Designing a minibinder against a bacterial N-acetyltransferase

What is the target? It is ribosomal-protein-alanine N-acetyltransferase from Bacteria, an enzyme that transfers an acetyl group to the amino-terminal alanine of a ribosomal protein. The chain used here may be one domain of it.

Target sequence: MKKVELPVLETSRLILRPLSVDDLNAVFKWTGDPRVNKFMIYPLYKSPEDGREWLSHLYENEKNIDYGFVYKETGELIGSGGMYYHEDIDTWRIGYNLVCDYWKKGLTVEAMEKIIEYGRSKFDIKIIDGEFCVDNYGSRRVMEKLGMSYYQDAEYSKLDGSQTFKAKLYRKVL

What is being changed? A 65-residue minibinder, altered by one or two mutations at a time. Each variant is compared with the parent, the best design so far.

Starting binder sequence: MRRIGNFLVLIKALEDGTYYAEVQYKGKTVKARAKNLSKLFRKLKVKLGDKDYKAFFNAIMEFLR

Predicted complex (target, then binder):
Amino acid sequence: MKKVELPVLETSRLILRPLSVDDLNAVFKWTGDPRVNKFMIYPLYKSPEDGREWLSHLYENEKNIDYGFVYKETGELIGSGGMYYHEDIDTWRIGYNLVCDYWKKGLTVEAMEKIIEYGRSKFDIKIIDGEFCVDNYGSRRVMEKLGMSYYQDAEYSKLDGSQTFKAKLYRKVL
Amino acid sequence: MRRIGNFLVLIKALEDGTYYAEVQYKGKTVKARAKNLSKLFRKLKVKLGDKDYKAFFNAIMEFLR
Repeated sequence: MKKVELPVLETSRLILRPLSVDDLNAVFKWTGDPRVNKFMIYPLYKSPEDGREWLSHLYENEKNIDYGFVYKETGELIGSGGMYYHEDIDTWRIGYNLVCDYWKKGLTVEAMEKIIEYGRSKFDIKIIDGEFCVDNYGSRRVMEKLGMSYYQDAEYSKLDGSQTFKAKLYRKVL
Repeated sequence: MRRIGNFLVLIKALEDGTYYAEVQYKGKTVKARAKNLSKLFRKLKVKLGDKDYKAFFNAIMEFLR
């Protein structure tokens, strides 16, 4: 049985490539930024070393379609995003992060459109969904631009239990 | 705590710069504390055992980024 290997993908402004532990310091640019963490589930990272475990094991699940976003103009890793299979509901949950300096330029939509296109070529993906805090207008806008629409009200909490967010679940049948 | 698959999970950064985790699975509770997340997960692996840890880590992966 062959391993599933993610190819490098390209958009007009981005190279989308797999992450590795070599990206430990670069990933910390957003995982350690409270502005990025504001509505996210993970505990705010205190150092690059906090990312080692997930970077080391990210692709042990063959269905993890997860990409680093490299900005072509600078060669800089500026974010990441992916699709994660939820077997119990046969649905692929999308997620993404981007360094604040690169927000509001359409880069997340550009990346996620390509990642979704690739995922569909690899798997029989029928449904994608995404969850966002009602106050996270940027994420709402991204999901709308991806053609997703309101499915139901939702709620989620940070892993540390410090906050519970009123949220919406958006969905697209592909 | 947050339900993720068959696990109830709490992972928090403490004021002293360390991390604490509590994981509940099938009536069993494991707890760990460490100076960074990598060490925290290594301790959880020991306490859960390799099989349950693999299931646990796979379930929480998308929430660590």

Where does the binder sit? The site combines a loop at M40 to S47, a helix carrying E49, D50, E53, W54 and H57, strands that include D66, S80, Y84 and H86, and a loop around L159 and D160. It is a mixed surface, with greasy and aromatic patches set among acidic residues. The binder's strand 2 runs along L159 and D160, its Y19 and helix 1 meet the stretch from P43 to E53, and its helix 2 lies near W54, Y84 and H86, with R65 just beyond. The structures and the verdicts on binding alike come from computation; nothing here has been measured.

1. What happens when I11T, in strand 2, is combined with E62V, in helix 2? The variant scores far below the parent, which stays in place. In the parent, I11 pairs backbone to backbone with the target's L159 and D160 and lays its side chain against L159, while E62 touches Y84 and H86 and hydrogen-bonds to H86. The model cannot place the variant reliably, so there are no new contacts to read. Both mutations change polarity, which may be the trouble, but their effects cannot be separated.

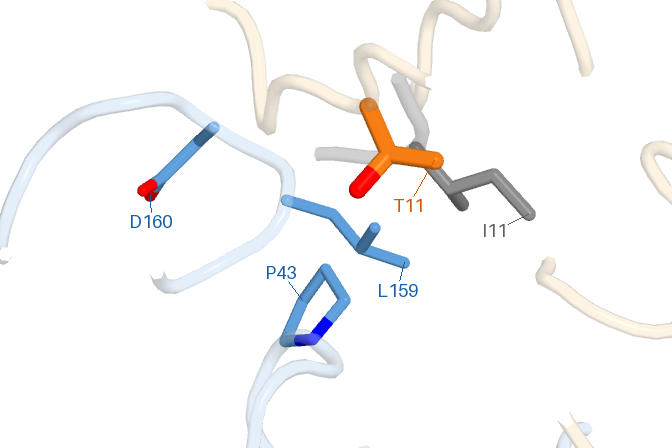
Close-up of I11T with the target's P43, L159 and D160; the old side chain is gray, the new one orange and the target's residues blue. In every panel, a dashed line is a polar contact in that particular model; the text counts only contacts that most of the models share.

2. How does the calculation judge L37P, in helix 1, together with R65M, in the loop after helix 2? It strongly disfavors the pair, and the parent is kept. L37 rests on the target's P43, Y45 and D50 and makes a backbone hydrogen bond to D50. R65 lies against W54, S80, G81 and Y84, forms a salt bridge with D66, and hydrogen-bonds to S80 and Y84. Again no dependable placement emerges. Methionine has no charge to offer D66, which may contribute, though proline could be just as much to blame.

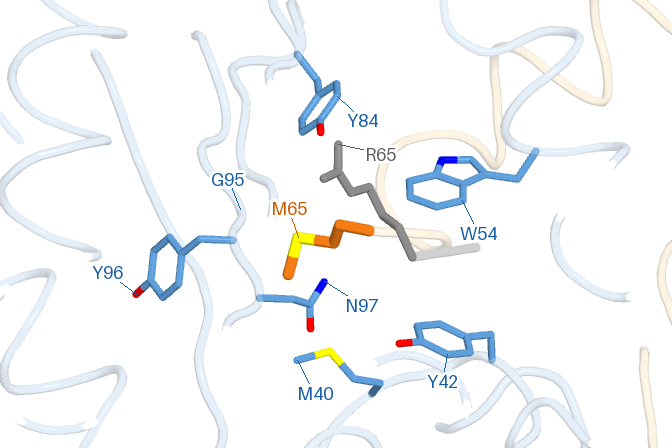
Close-up of R65M with the target's M40, Y42, W54, Y84, G95, Y96 and N97.

3. What do L37I, in helix 1, and F63W, in helix 2, do as a pair? Predicted affinity falls, and the parent is unchanged. I37 keeps Y45, D50 and the backbone hydrogen bond to D50 but loses P43. W63 still touches I41, as F63 does, yet the backbone pairing between position 63 and the target's Y42 disappears. Nearby, the binder's E62 and M61 lose their contacts with H86 and H57. Tryptophan's extra bulk may disturb this end of helix 2, although L37I could share the blame.

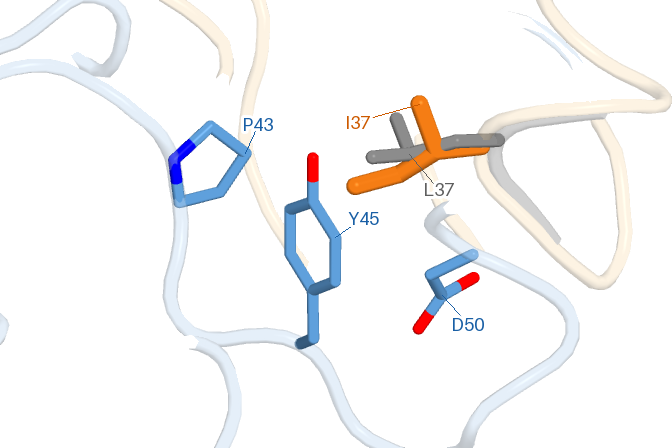
Close-up of L37I with the target's P43, Y45 and D50.

4. What is the effect of M61I, in helix 2? The variant scores above the parent and replaces it. M61 lies against the target's W54, H57 and L58; I61 keeps W54 and L58 but gives up H57. A shorter list of contacts does not explain a gain. Both side chains are greasy, and the more compact isoleucine may simply suit the space beside W54 and L58 better.

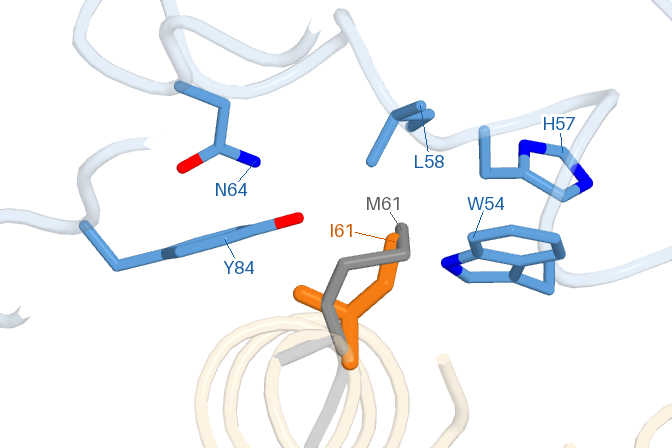
Close-up of M61I with the target's W54, H57, L58, N64 and Y84.

5. How do N36Y, in the loop before helix 1, and N58R, in helix 2, fare together? They are disfavored by the calculation, so the parent with I61 remains. Little in the contacts says why. Y36 touches the target's E49 just as N36 does, and R58 keeps the hydrogen bond to N61 while adding contact with it. The binder's G17 even gains a backbone hydrogen bond to K46. The one listed loss is E62's contact with H86, and neither mutation can be singled out.

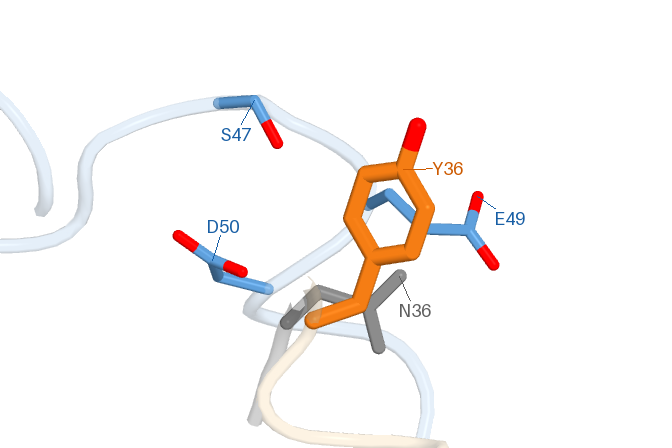
Close-up of N36Y with the target's S47, E49 and D50.

6. What follows from I11M, in strand 2, with E62Y, in helix 2? Predicted affinity falls a long way, and the parent stands. M11 reproduces the contacts of I11, including the backbone pairing with the target's L159 and D160. Y62 still reaches Y84 and now touches R93, but loses both the contact and the hydrogen bond to H86. R65 also loses a hydrogen bond to the backbone of G95. Replacing a charged side chain with an aromatic one may be what costs the design here, though M11 is not cleared.

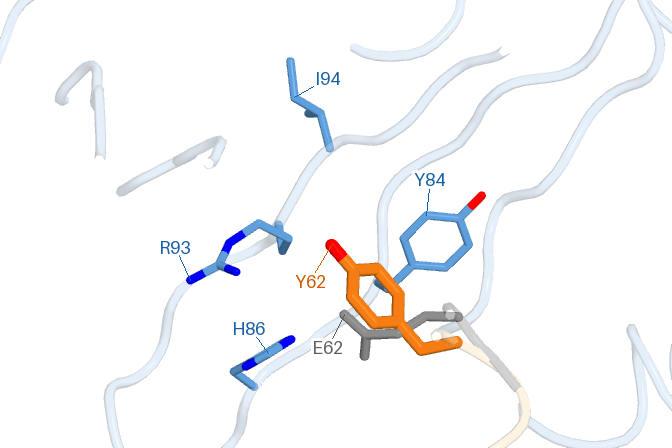
Close-up of E62Y with the target's Y84, H86, R93 and I94.

7. What is the result of L37E, in helix 1, alongside E62A, in helix 2? The pair scores far below the parent, which is retained. L37 sits against the target's P43, Y45 and D50, and E62 is the residue that engages Y84 and H86. The model finds no trustworthy arrangement for the variant, so its contacts cannot be compared. Glutamate would bring a negative charge close to D50, a likely source of repulsion, but E62A changes at the same time.

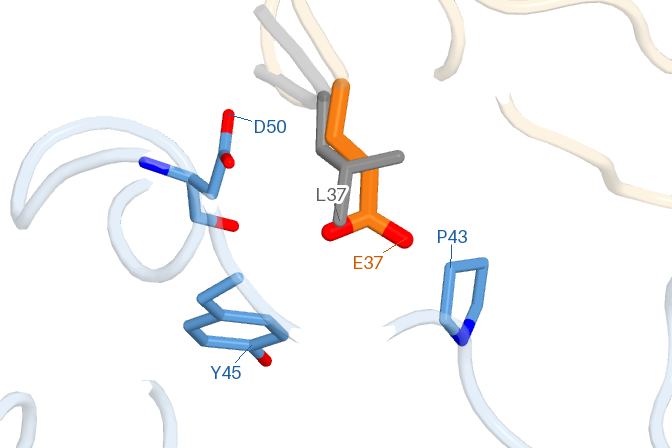
Close-up of L37E with the target's P43, Y45 and D50.

8. And L37M, in helix 1, on its own? It scores level with the parent, so it is not carried forward. M37 keeps its contacts with the target's Y45 and D50 and the backbone hydrogen bond to D50, losing only P43. Leucine and methionine are both greasy and similar in size, which probably explains why the calculation hardly distinguishes them.

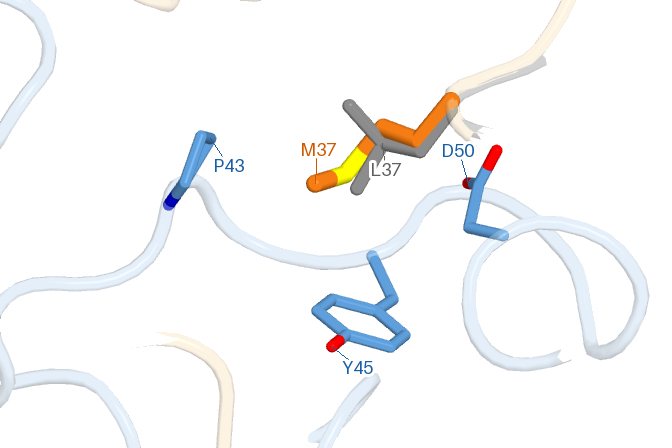
Close-up of L37M with the target's P43, Y45 and D50.

9. What does pairing Y19W, in strand 3, with N36Y, in the loop before helix 1, do? The calculation favors it, and this variant becomes the new parent. Y19 touches the target's P43, K46 and D50, with side-chain hydrogen bonds to D50 and to the backbone of L44 and K46. W19 keeps the three contacts and the bond to D50 but not the backbone bonds. Y36 still meets E49, while S38 gains a hydrogen bond to E49 and A13 a contact with K46. Tryptophan's larger aromatic surface may help, but N36Y, earlier part of a losing pair, could also contribute.

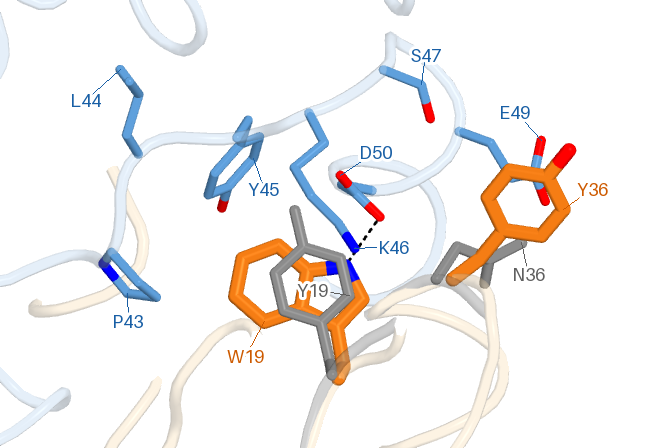
Close-up of Y19W and N36Y with the target's P43, L44, Y45, K46, S47, E49 and D50.

10. What does W19F, in strand 3, do to the new parent? Predicted affinity drops sharply, and W19 is kept. F19 still touches the target's P43, K46 and D50, but the hydrogen bond to D50 is gone, as is A13's contact with K46. R65 gains a backbone hydrogen bond to N97, evidently without making up the difference. As this mutation stands alone, the loss belongs to it: phenylalanine is aromatic but has no polar group for D50, which is the likeliest reason.

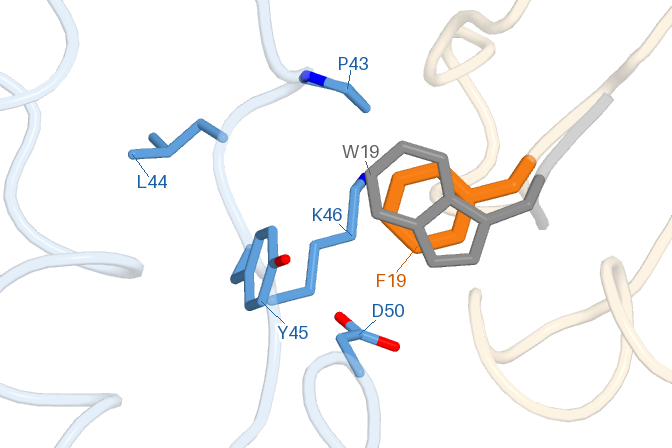
Close-up of W19F with the target's P43, L44, Y45, K46 and D50.

11. How does the parent respond to F63H, in helix 2, and R65D, in the loop after it? The variant scores below it and is dropped. H63 still touches the target's I41 but loses the backbone pairing with Y42. D65 retains W54 and a hydrogen bond to S80, yet gives up Y84, G81 and the backbone of G95. It also places a negative charge near D66, where R65 makes a salt bridge. That repulsion is a plausible cause, with F63H a possible partner in it.

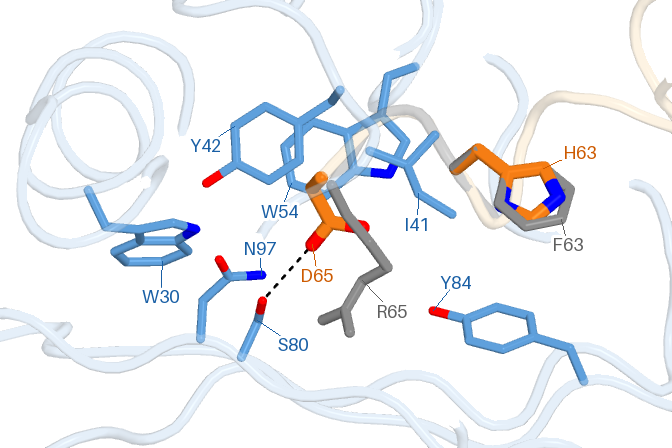
Close-up of R65D and F63H with the target's W30, I41, Y42, W54, S80, Y84 and N97.

12. What comes of adding two acids, A13D in strand 2 and F57D in helix 2? The calculation disfavors the pair, and the parent holds. D13 gains a salt bridge with the target's K46, where A13 makes only a contact. F57 lies against E53 and H57; D57 hydrogen-bonds to H57 but sits close to the acidic E53 and E60. Like charges there may outweigh the new salt bridge, though the two effects are not tested apart.

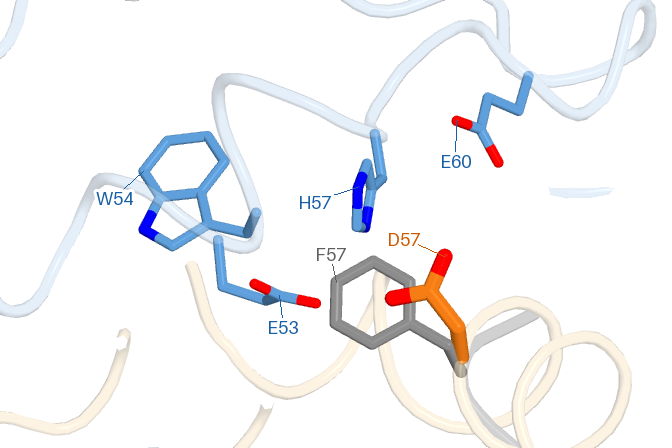
Close-up of F57D with the target's E53, W54, H57 and E60.

13. What does R42W, in helix 1, change? Almost nothing in the score, so the parent stays. R42 forms a salt bridge with the target's E53, whereas W42 settles on no target residue. The binder's own Y53 now hydrogen-bonds to the target's E53, while Y36 and S38 lose their contacts with E49. The new polar contact from Y53 may partly stand in for the lost charge pair.

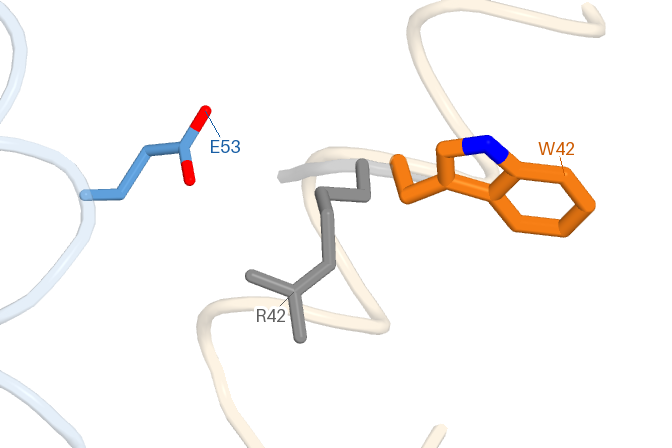
Close-up of R42W with the target's E53.

14. What happens with L10R, in strand 2, and W19Y, in strand 3? Predicted affinity falls, and the variant is set aside. L10 touches the target's D160, but R10 makes no lasting contact despite its opposite charge. Y19 keeps P43 and K46 and hydrogen-bonds to the backbone of L44, but loses D50 altogether. Along the strands, V9 loses L159 and I11 loses its backbone pairing with L159. Swapping a greasy side chain for a charged one may unsettle that edge, but W19Y is equally open to suspicion.

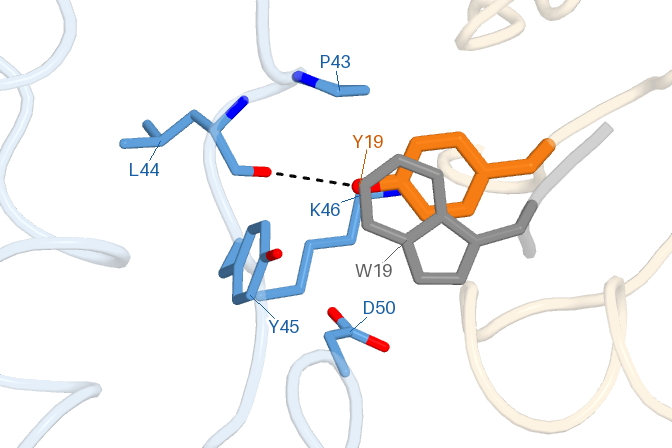
Close-up of W19Y with the target's P43, L44, Y45, K46 and D50.

15. How do L10I, in strand 2, and F41G, in helix 1, score together? Below the parent, which is carried on. I10 still touches the target's D160. F41 lies against E53, and G41 makes no steady contact at all. Elsewhere V9 loses L159, and F63 loses its backbone pairing with Y42. Glycine's lack of a side chain probably leaves a gap, though L10I cannot be excluded as a contributor.

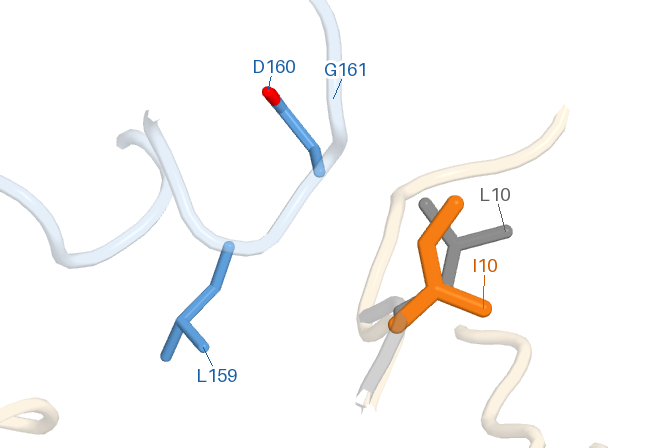
Close-up of L10I with the target's L159, D160 and G161.

16. What do R2V, in strand 1, and L37M, in helix 1, bring as a pair? The variant scores above the parent and takes its place. R2 touches the target's I41 and hydrogen-bonds through its side chain to the backbone of S157; V2 instead rests against S157 and L159. M37 matches L37's contacts with Y45 and D50. A small greasy residue beside L159 may be the better fit. L37M alone is neutral in an earlier parent, which points toward R2V without proving it.

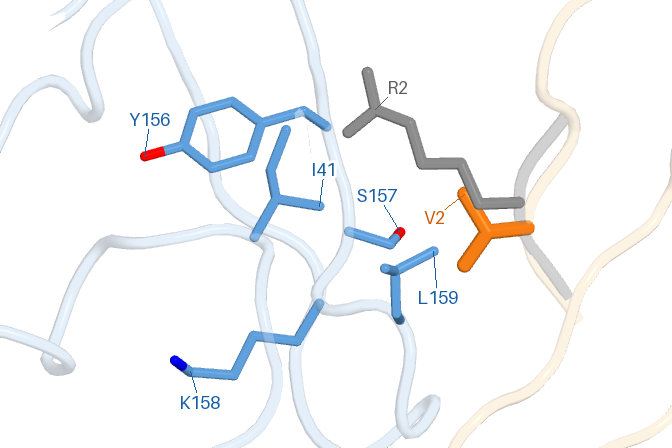
Close-up of R2V with the target's I41, Y156, S157, K158 and L159.

17. What is the outcome of R42K, in helix 1, with F63A, in helix 2? The score is about the same, so neither mutation is adopted. K42 loses the salt bridge with the target's E53, while the binder's Y53 gains a hydrogen bond to it. A63 keeps both the contact with I41 and the backbone pairing with Y42. The preserved pairing may explain why so large a cut in size costs so little.

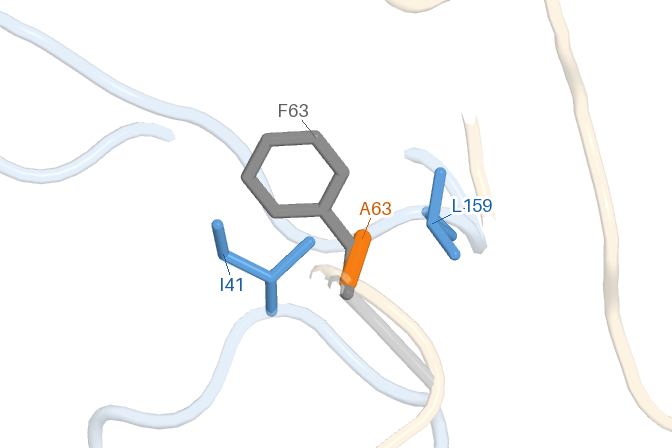
Close-up of F63A with the target's I41 and L159.

Which design is the overall best? It is the variant carrying R2V, Y19W, N36Y, L37M and M61I, and it scores far above the starting design.

Final binder sequence: MVRIGNFLVLIKALEDGTWYAEVQYKGKTVKARAKYMSKLFRKLKVKLGDKDYKAFFNAIIEFLR

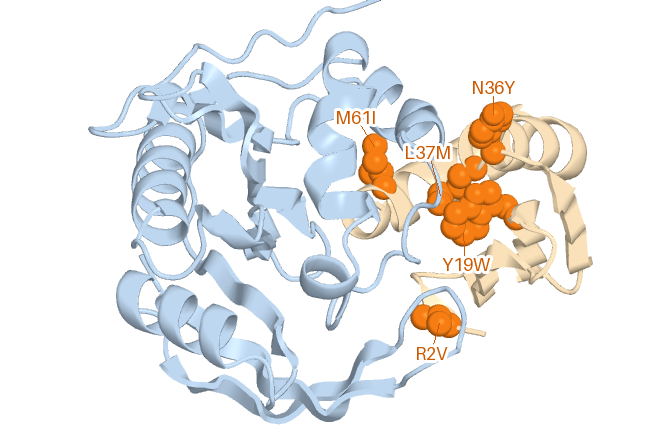
The whole final complex, with the target pale blue, the binder pale orange and the side chains that differ from the start shown as orange spheres.

What, then, does this target want from a binder? The predictions favor an aromatic residue with a polar group at position 19, facing P43, K46 and D50: W19F alone is costly, while the preference for tryptophan over tyrosine rests on paired mutations. Position 37, near Y45 and D50, accepts leucine or methionine; isoleucine, proline and glutamate appear only in losing pairs. Position 61 favors compact, greasy isoleucine against W54 and L58.

Where does charge matter? Glutamate at 62, near H86, and arginine at 65, opposite D66, look worth keeping, since every replacement tried sits in a losing pair. The salt bridge from R42 to E53 seems dispensable.

What should be avoided? Probably acids near D50, E53 or D66, and polar or charged replacements at positions 10 and 11 beside L159 and D160, although each was tried only with a partner. Valine at 2 appears to suit L159. At 63, keeping the backbone pairing with Y42 seems to matter more than keeping the ring.